A phenylalanine on one of the target's helices lies at the middle of this site, with arginines and glutamines around it. The target is a HEAT repeat domain-containing protein from Chloroflexota, and the design is a 92-residue minibinder.

Target sequence: MLGCAGINGYMPDKRVIEYHLSRLHDRSPAARIKAIRELGLLGDPATLEPLQVIFKNDPDAEVRKAAQDAGRAIFLKQREQSSAS

Starting binder: MDKKVSKKLKKLMKRLLRKIKASKKRSKRMVKAEALVKFFEWVMFESGEYDPEDALIFLEIIRDLVEGIEEFDDLLEDIDDLIEEIEEEIEQ

Folding the sequences together gives this model.
């Protein structure tokens, strides 16, 4: 999350992820997009499946694009984690 | 990307999902591998919005996740072959 990540080995809080996942059901497309972008920033691969569901099923095209963009960001972050291991 | 290579990649992803699904262990590596294969197939591959470098990143990550697991040994050669084919396309 911060550019100095890794000092404390911080990992995304499960509760923060669950909060944004719950907001994927918001009636407002803007609120859904905001939650999707937060999930993309958190970078937890466990959230890729919920994002795929949004990409496949959300009625709003901009929400679907946001889900794809967030999923791509999470996917690309896995390259860094693999390299560090 | 060449249609022949794309078809091989699609077949590899389906074989990966079958082996992961058949695995009795829900290790952290297998959970991650499943999520990445599903994402790449549904969001990137099916939409057509990916490039050869995305495919290389996917294959390299998957190879690292399944390397050393005996039931995936037969897939490692196919993974390496696809990596080589895609690298050749990039270096044209």
């Amino acid at each position: 999350m911060l550019g100095c990540a890794g000092i404390n080995g911080y990992m995304p809080d499960k509760r923060v992820i669950e909060y944004h996942l719950s907001r994927l059901h918001d009636r407002s497309p803007a609120a859904r997009i905001k939650a999707i972008r937060e999930l993309g920033l958190l970078g937890d691969p466990a959230t890729l499946e919920p994002l795929q569901v949004i990409f496949k099923n959300d009625p709003d095209a901009e929400v679907r694009k946001a889900a794809q963009d967030a999923g791509r960001a999470i996917f690309l972050k896995q390259r860094e984690q693999s390299s560090a291991s | 990307m060449d249609k022949k290579v794309s078809k091989k990649l699609k077949k590899l992803m389906k074989r990966l999902l079958r082996k992961i699904k058949a695995s009795k262990k829900r290790s952290k590596r297998m959970v991650k591998a499943e999520a990445l294969v599903k994402f790449f197939e549904w969001v990137m591959f099916e939409s057509g919005e990916y490039d050869p470098e995305d495919a290389l990143i996917f294959l390299e990550i998957i190879r690292d996740l399944v390397e050393g697991i005996e039931e995936f040994d037969d897939l490692l050669e196919d993974i390496d072959d696809l990596i080589e084919e895609i690298e050749e396309e990039i270096e044209q």

That phenylalanine is F75. At the start it meets L36, F39, F40 and M44 from the binder's second helix, and I57 and F58 from its third. Nearby, binder D54 and K38 form salt bridges with target R72 and E49, respectively.

Every structure and outcome here comes from computation, not measurement. Each variant is compared with the parent sequence, meaning the best design so far.

## Variant 1: K32M

Binding after K32M is predicted to be weaker. In the parent sequence, K32 on helix 2 lies against target P45 and Q78 and hydrogen-bonds to Q78. With methionine, the binder cannot be placed reliably. Methionine keeps a long carbon chain but lacks the amino group, so the polar tip probably matters.

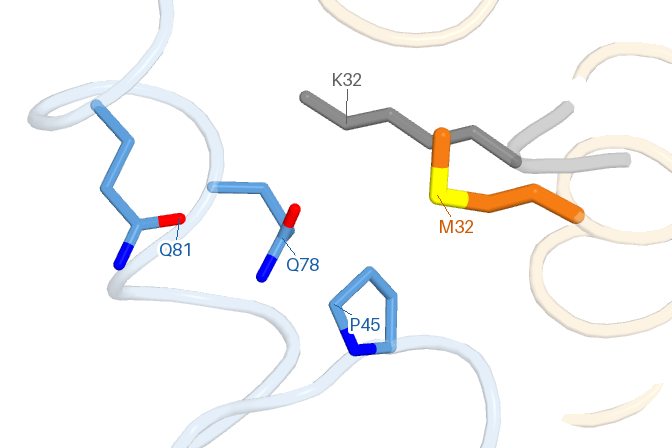
K32M beside target P45, Q78 and Q81, with the old side chain gray, the new one orange and target residues blue. Dashes in these pictures mark polar contacts in a single prediction; a bond that most other predictions lack is treated as absent in the text.

## Variant 2: V43D

With V43D in place, the modeled binder appears to match the parent sequence. V43, on helix 2, touches target F55 and Q68 and makes a backbone hydrogen bond to Q68. Aspartate hydrogen-bonds to Q68 and forms a salt bridge with target R72. The new charge pair may offset the lost packing, and valine stays.

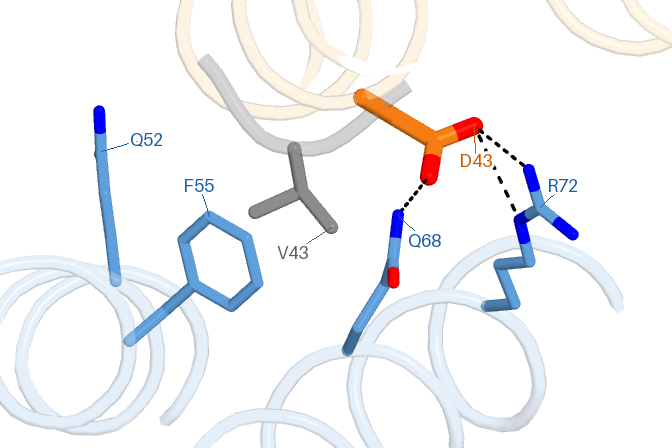
V43D with target Q52, F55, Q68 and R72.

## Variant 3: E49D

Introduced into the parent sequence, E49D produces no net change in predicted binding. Binder E49 sits in a loop and only grazes target Q68, as does the shorter aspartate. Both the charge and the marginal contact persist, and the change is not kept.

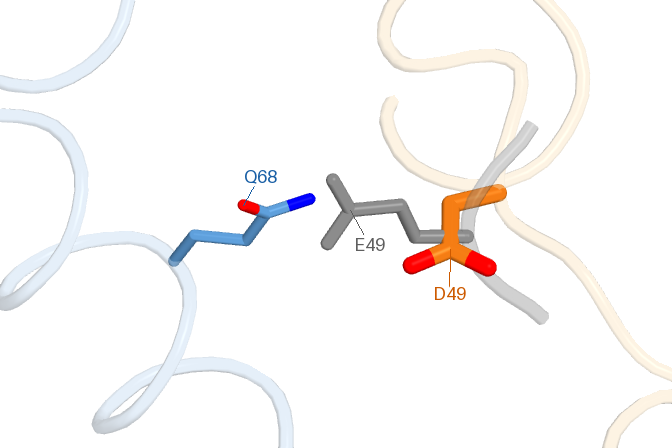
Binder E49D near target Q68.

## Variant 4: K38E+E49D+D54L

What is modeled here is K38E+E49D+D54L, and it appears to impair binding. No dependable complex emerges. K38E puts a negative charge on helix 2 opposite the target's own E49, while D54L removes the helix 3 partner of target R72. Since binder E49D is neutral alone, the disrupted salt bridges are the likelier cause, though neither can be singled out.

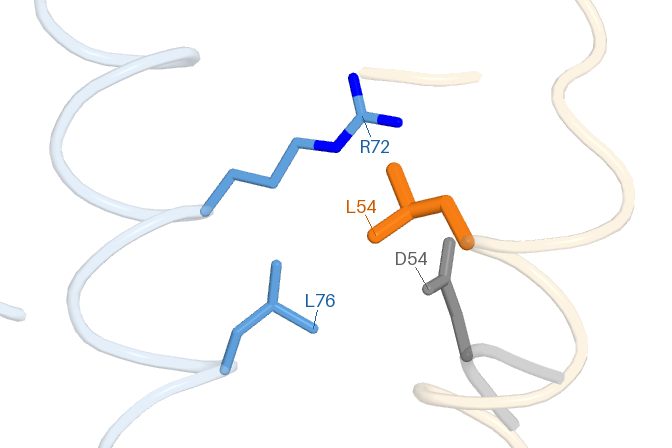
D54L with target R72 and L76.

## Variant 5: F58W

The thing to know about F58W is that it weakens the predicted interaction. Binder F58, on helix 3, rests against target F75; with tryptophan, the binding arrangement is uncertain. Both side chains are aromatic, so the larger double ring may simply lack room.

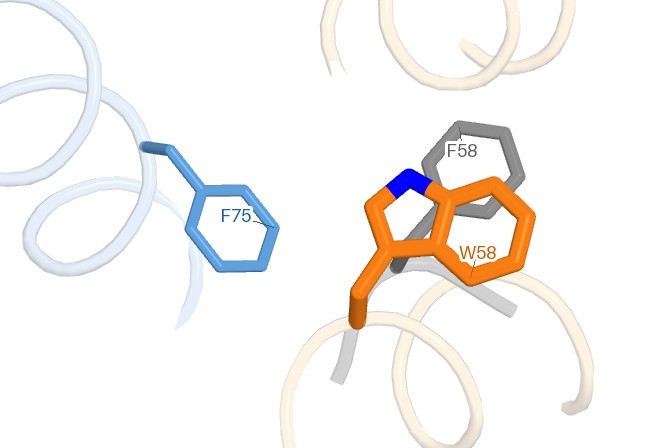
F58W beside target F75.

## Variant 6: K38L+E49L+F58M

Computed binding after K38L+E49L+F58M is weaker. The binder gives up the lysine that pairs with target E49, a loop charge near target Q68, and a ring that meets target F75. Its new contacts cannot be trusted, and any of these changes could be responsible.

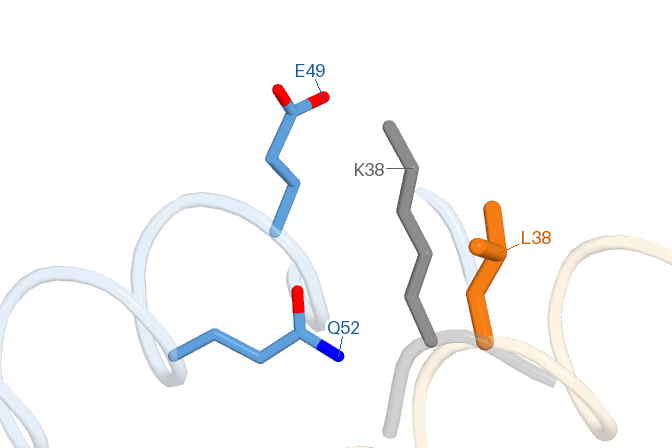
K38L with target E49 and Q52.

## Variant 7: F40L

With F40L in place, the binder is predicted to underperform the parent sequence. F40, on helix 2, contacts target F75, and the leucine variant finds no convincing fit. Leucine is still hydrophobic, which suggests that the size or flat face of the ring matters here.

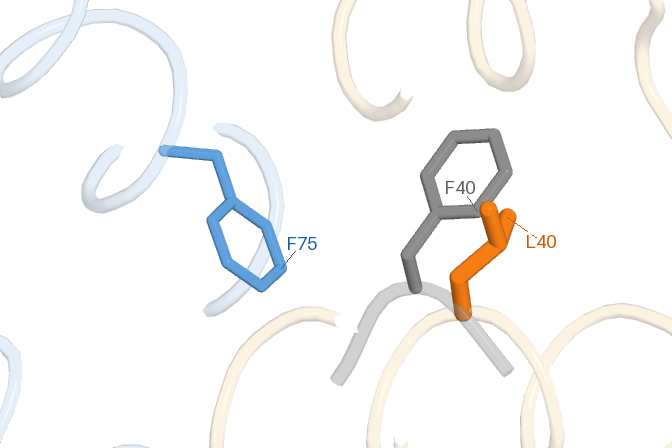
F40L beside target F75.

## Variant 8: M44F

Introduced into the parent sequence, M44F produces a large gain in predicted binding. M44, on helix 2, touches target F75, whereas the new phenylalanine lies against target Q68 and R72. Elsewhere, binder D64 gains packing against target S82.

Glutamine and arginine have polar ends, but their carbon stems and flat end groups make good surfaces for an aromatic ring. A rigid ring plausibly covers them better than flexible methionine can. This variant becomes the parent sequence.

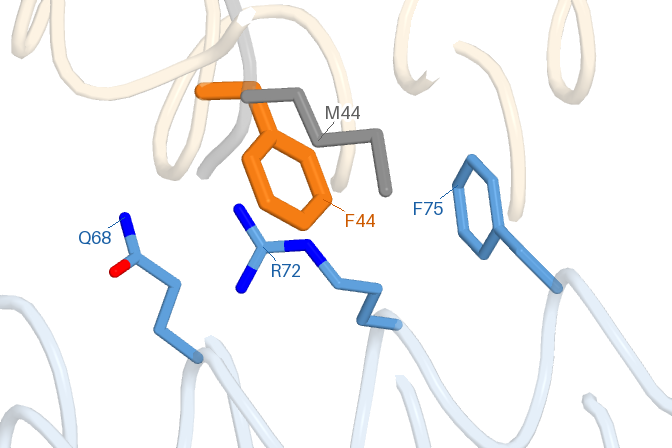
M44F with target Q68, R72 and F75.

## Variant 9: L36N

The change modeled in this case is L36N, and it appears to impair binding severely. In the new parent sequence, L36 on helix 2 nestles against target L48 and F75. Asparagine leaves the complex poorly defined, probably because those nonpolar neighbors offer its amide no hydrogen bonds to replace the ones it makes with water.

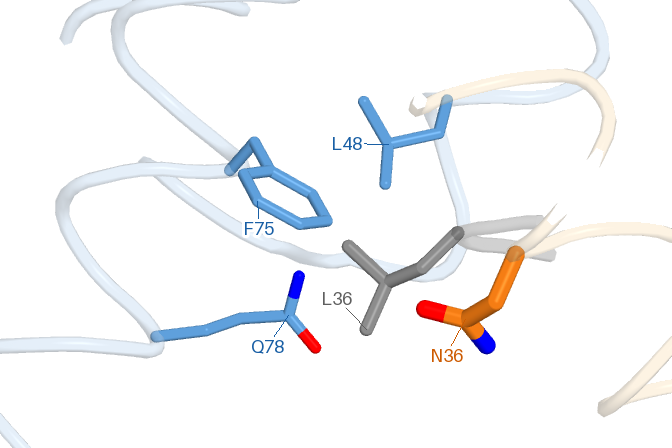
L36N with target L48, F75 and Q78.

## Variant 10: D54K

The point about D54K is that it greatly weakens the predicted interaction. Binder D54, on helix 3, forms a salt bridge with target R72, and the lysine variant has no reliable placement. Reversing the charge likely turns attraction into repulsion. The earlier loss in the combination containing D54L is also consistent with a need for an acid here.

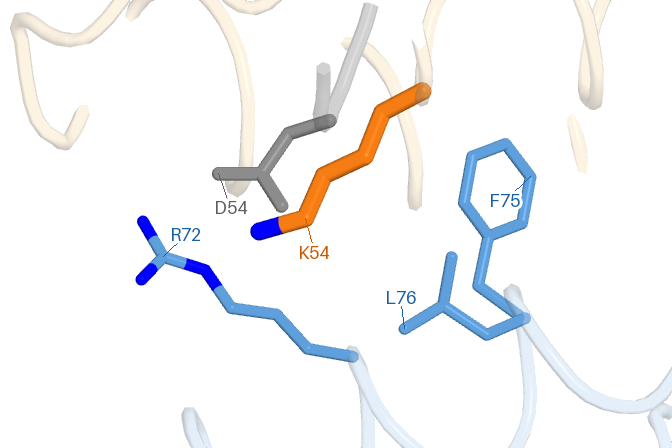
D54K with target R72, F75 and L76.

## Variant 11: K38L

Binding after K38L alone is expected to be much weaker. In this parent sequence, K38 on helix 2 merely brushes target Q52, yet with leucine no credible complex forms. So slight a contact does not explain the loss. The positive charge may matter, since every variant that removes it fares worse.

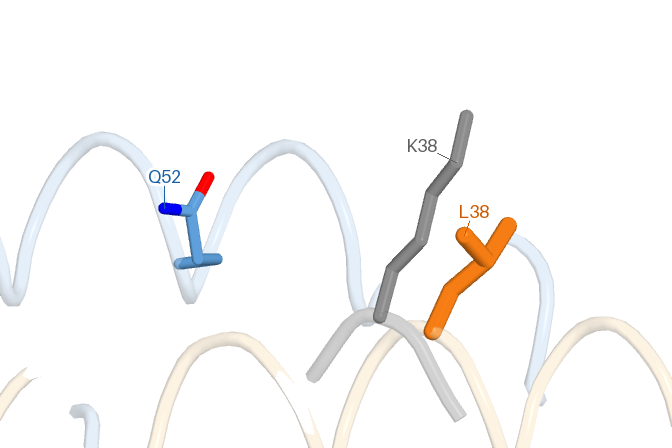
K38L near target Q52.

## Variant 12: S23A+A35K+W42G

With S23A+A35K+W42G in place, the binder is predicted to outbind the parent sequence. Binder position 23, in a loop, has no lasting target contact before or after. On helix 2, A35 only skims target P45 and L48, while the longer lysine settles against P45 and A46. Binder W42 leans on target Q52 and K56, while glycine scarcely reaches them or F55. Binder L36 also loses its packing with target L48, and binder S47 with target F55.

The added reach at 35 may help, or removing a bulky ring may let the helix sit differently, but no change is isolated. All three are carried into the new parent sequence.

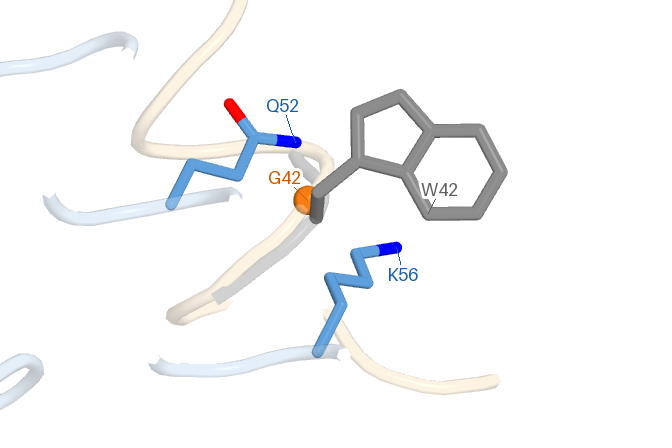
W42G with target Q52 and K56.

## Variant 13: K35L

Introduced into the parent sequence, K35L produces no net change in computed binding. Leucine at this helix 2 position keeps the contact with target P45 but not A46. Lysine's charge therefore seems dispensable, and its carbon chain may be what meets the proline ring. K35 stays.

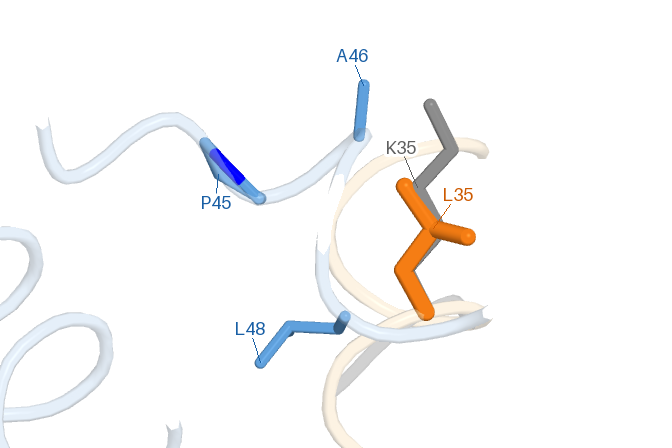
K35L with target P45, A46 and L48.

## Variant 14: I57T

What is modeled here is I57T, and it appears to leave binding unaffected. I57, on helix 3, contacts target F75, L76 and R79. Threonine lets go of L76, keeps the others and adds a hydrogen bond to R79. Its hydroxyl may make up for the smaller nonpolar surface, and I57 is retained.

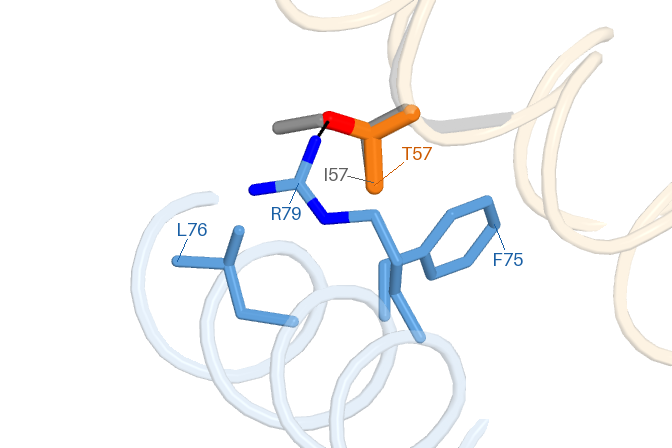
I57T with target F75, L76 and R79.

## Variant 15: E49D

The thing to know about E49D in this newer background is that it leaves the predicted interaction alone. Binder E49 now has no persistent target contact, while aspartate touches target Q68 and makes a backbone hydrogen bond to it. An added loop contact does not guarantee a better design, and the change is not adopted.

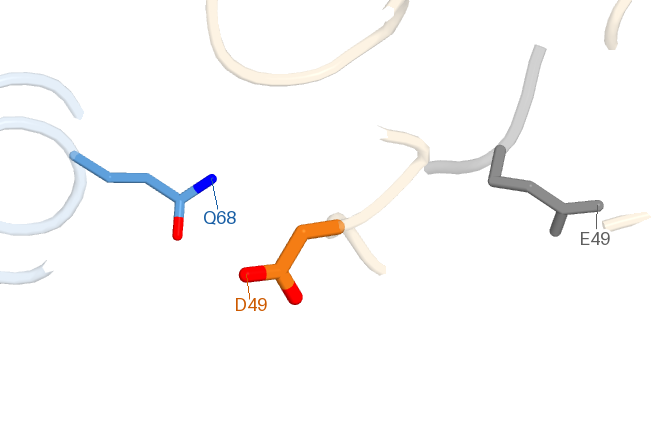
Binder E49D near target Q68, with the old binder overlaid on the new pose.

## Variant 16: R15K

Predicted binding after R15K is about the same. The position lies on helix 1, where neither side chain steadily engages the target. Exchanging one positive residue for another away from the interface would be expected to do little, and R15 remains.

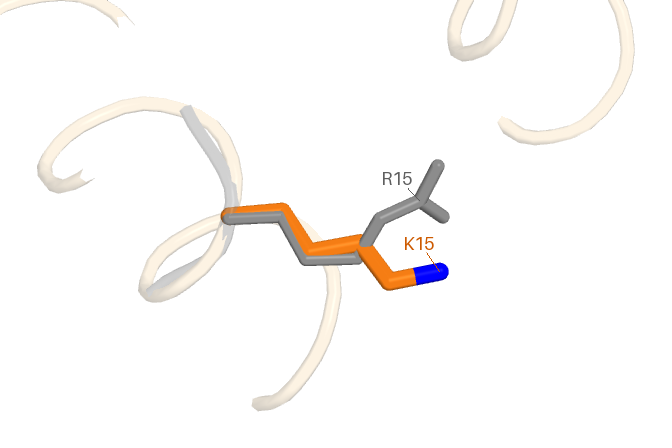
R15K, with no target residue near enough to draw.

## Variant 17: L36V

With L36V in place, the modeled binder appears to match the parent sequence. Valine on helix 2 still meets target F75, although binder K35 loses its packing with target A46, and binder F58 with F75. Set beside L36N, this suggests that nonpolar character matters more than exact size at 36. Leucine is kept.

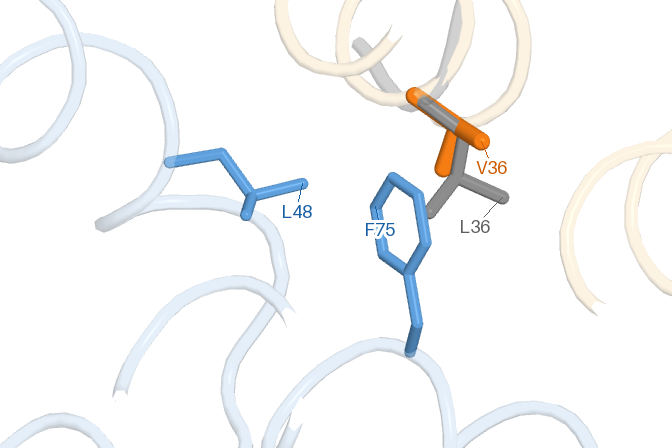
L36V with target L48 and F75.

## What the target wants

The best design overall is variant 12, which carries S23A+A35K+W42G+M44F relative to the start. It is predicted to bind far better than the starting binder, with a confidently modeled interface.

Final binder: MDKKVSKKLKKLMKRLLRKIKAAKKRSKRMVKAEKLVKFFEGVFFESGEYDPEDALIFLEIIRDLVEGIEEFDDLLEDIDDLIEEIEEEIEQ

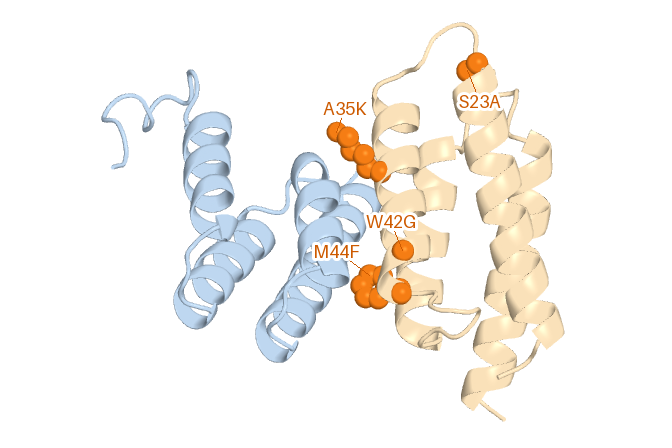
The whole final complex, with the target pale blue, the binder pale orange and side chains that differ from the start as orange spheres.

The predictions favor a hydrophobic cradle for target F75, built from binder L36, F39, F40 and F44 on helix 2 and I57, F58 and I61 on helix 3. The clearest gain comes from phenylalanine at 44, which in the final complex spans target Q68, G71, R72 and F75. Phenylalanine is also preferred to leucine at binder position 40 and to tryptophan at 58, while 36 accepts leucine or valine. Binder F39 and I61 are never varied, so their roles rest on contacts alone.

Around this center, the predictions favor complementary polar groups: binder K32 hydrogen-bonding to target Q78, and binder D54 pairing with target R72. Binder E60 pairs with target R79 as well, though it is untested, and binder K38 appears worth keeping despite little direct contact. The binder has more freedom at 35 (lysine or leucine), 43 (valine or aspartate), 49 (either acid) and 57 (isoleucine or threonine), and it can do without a large side chain at 42.

On this computed evidence, the binder changes to avoid are a polar amide at 36, a positive charge at 54, loss of the lysine at 32 or 38, and a smaller side chain at 40 or a larger one at 58.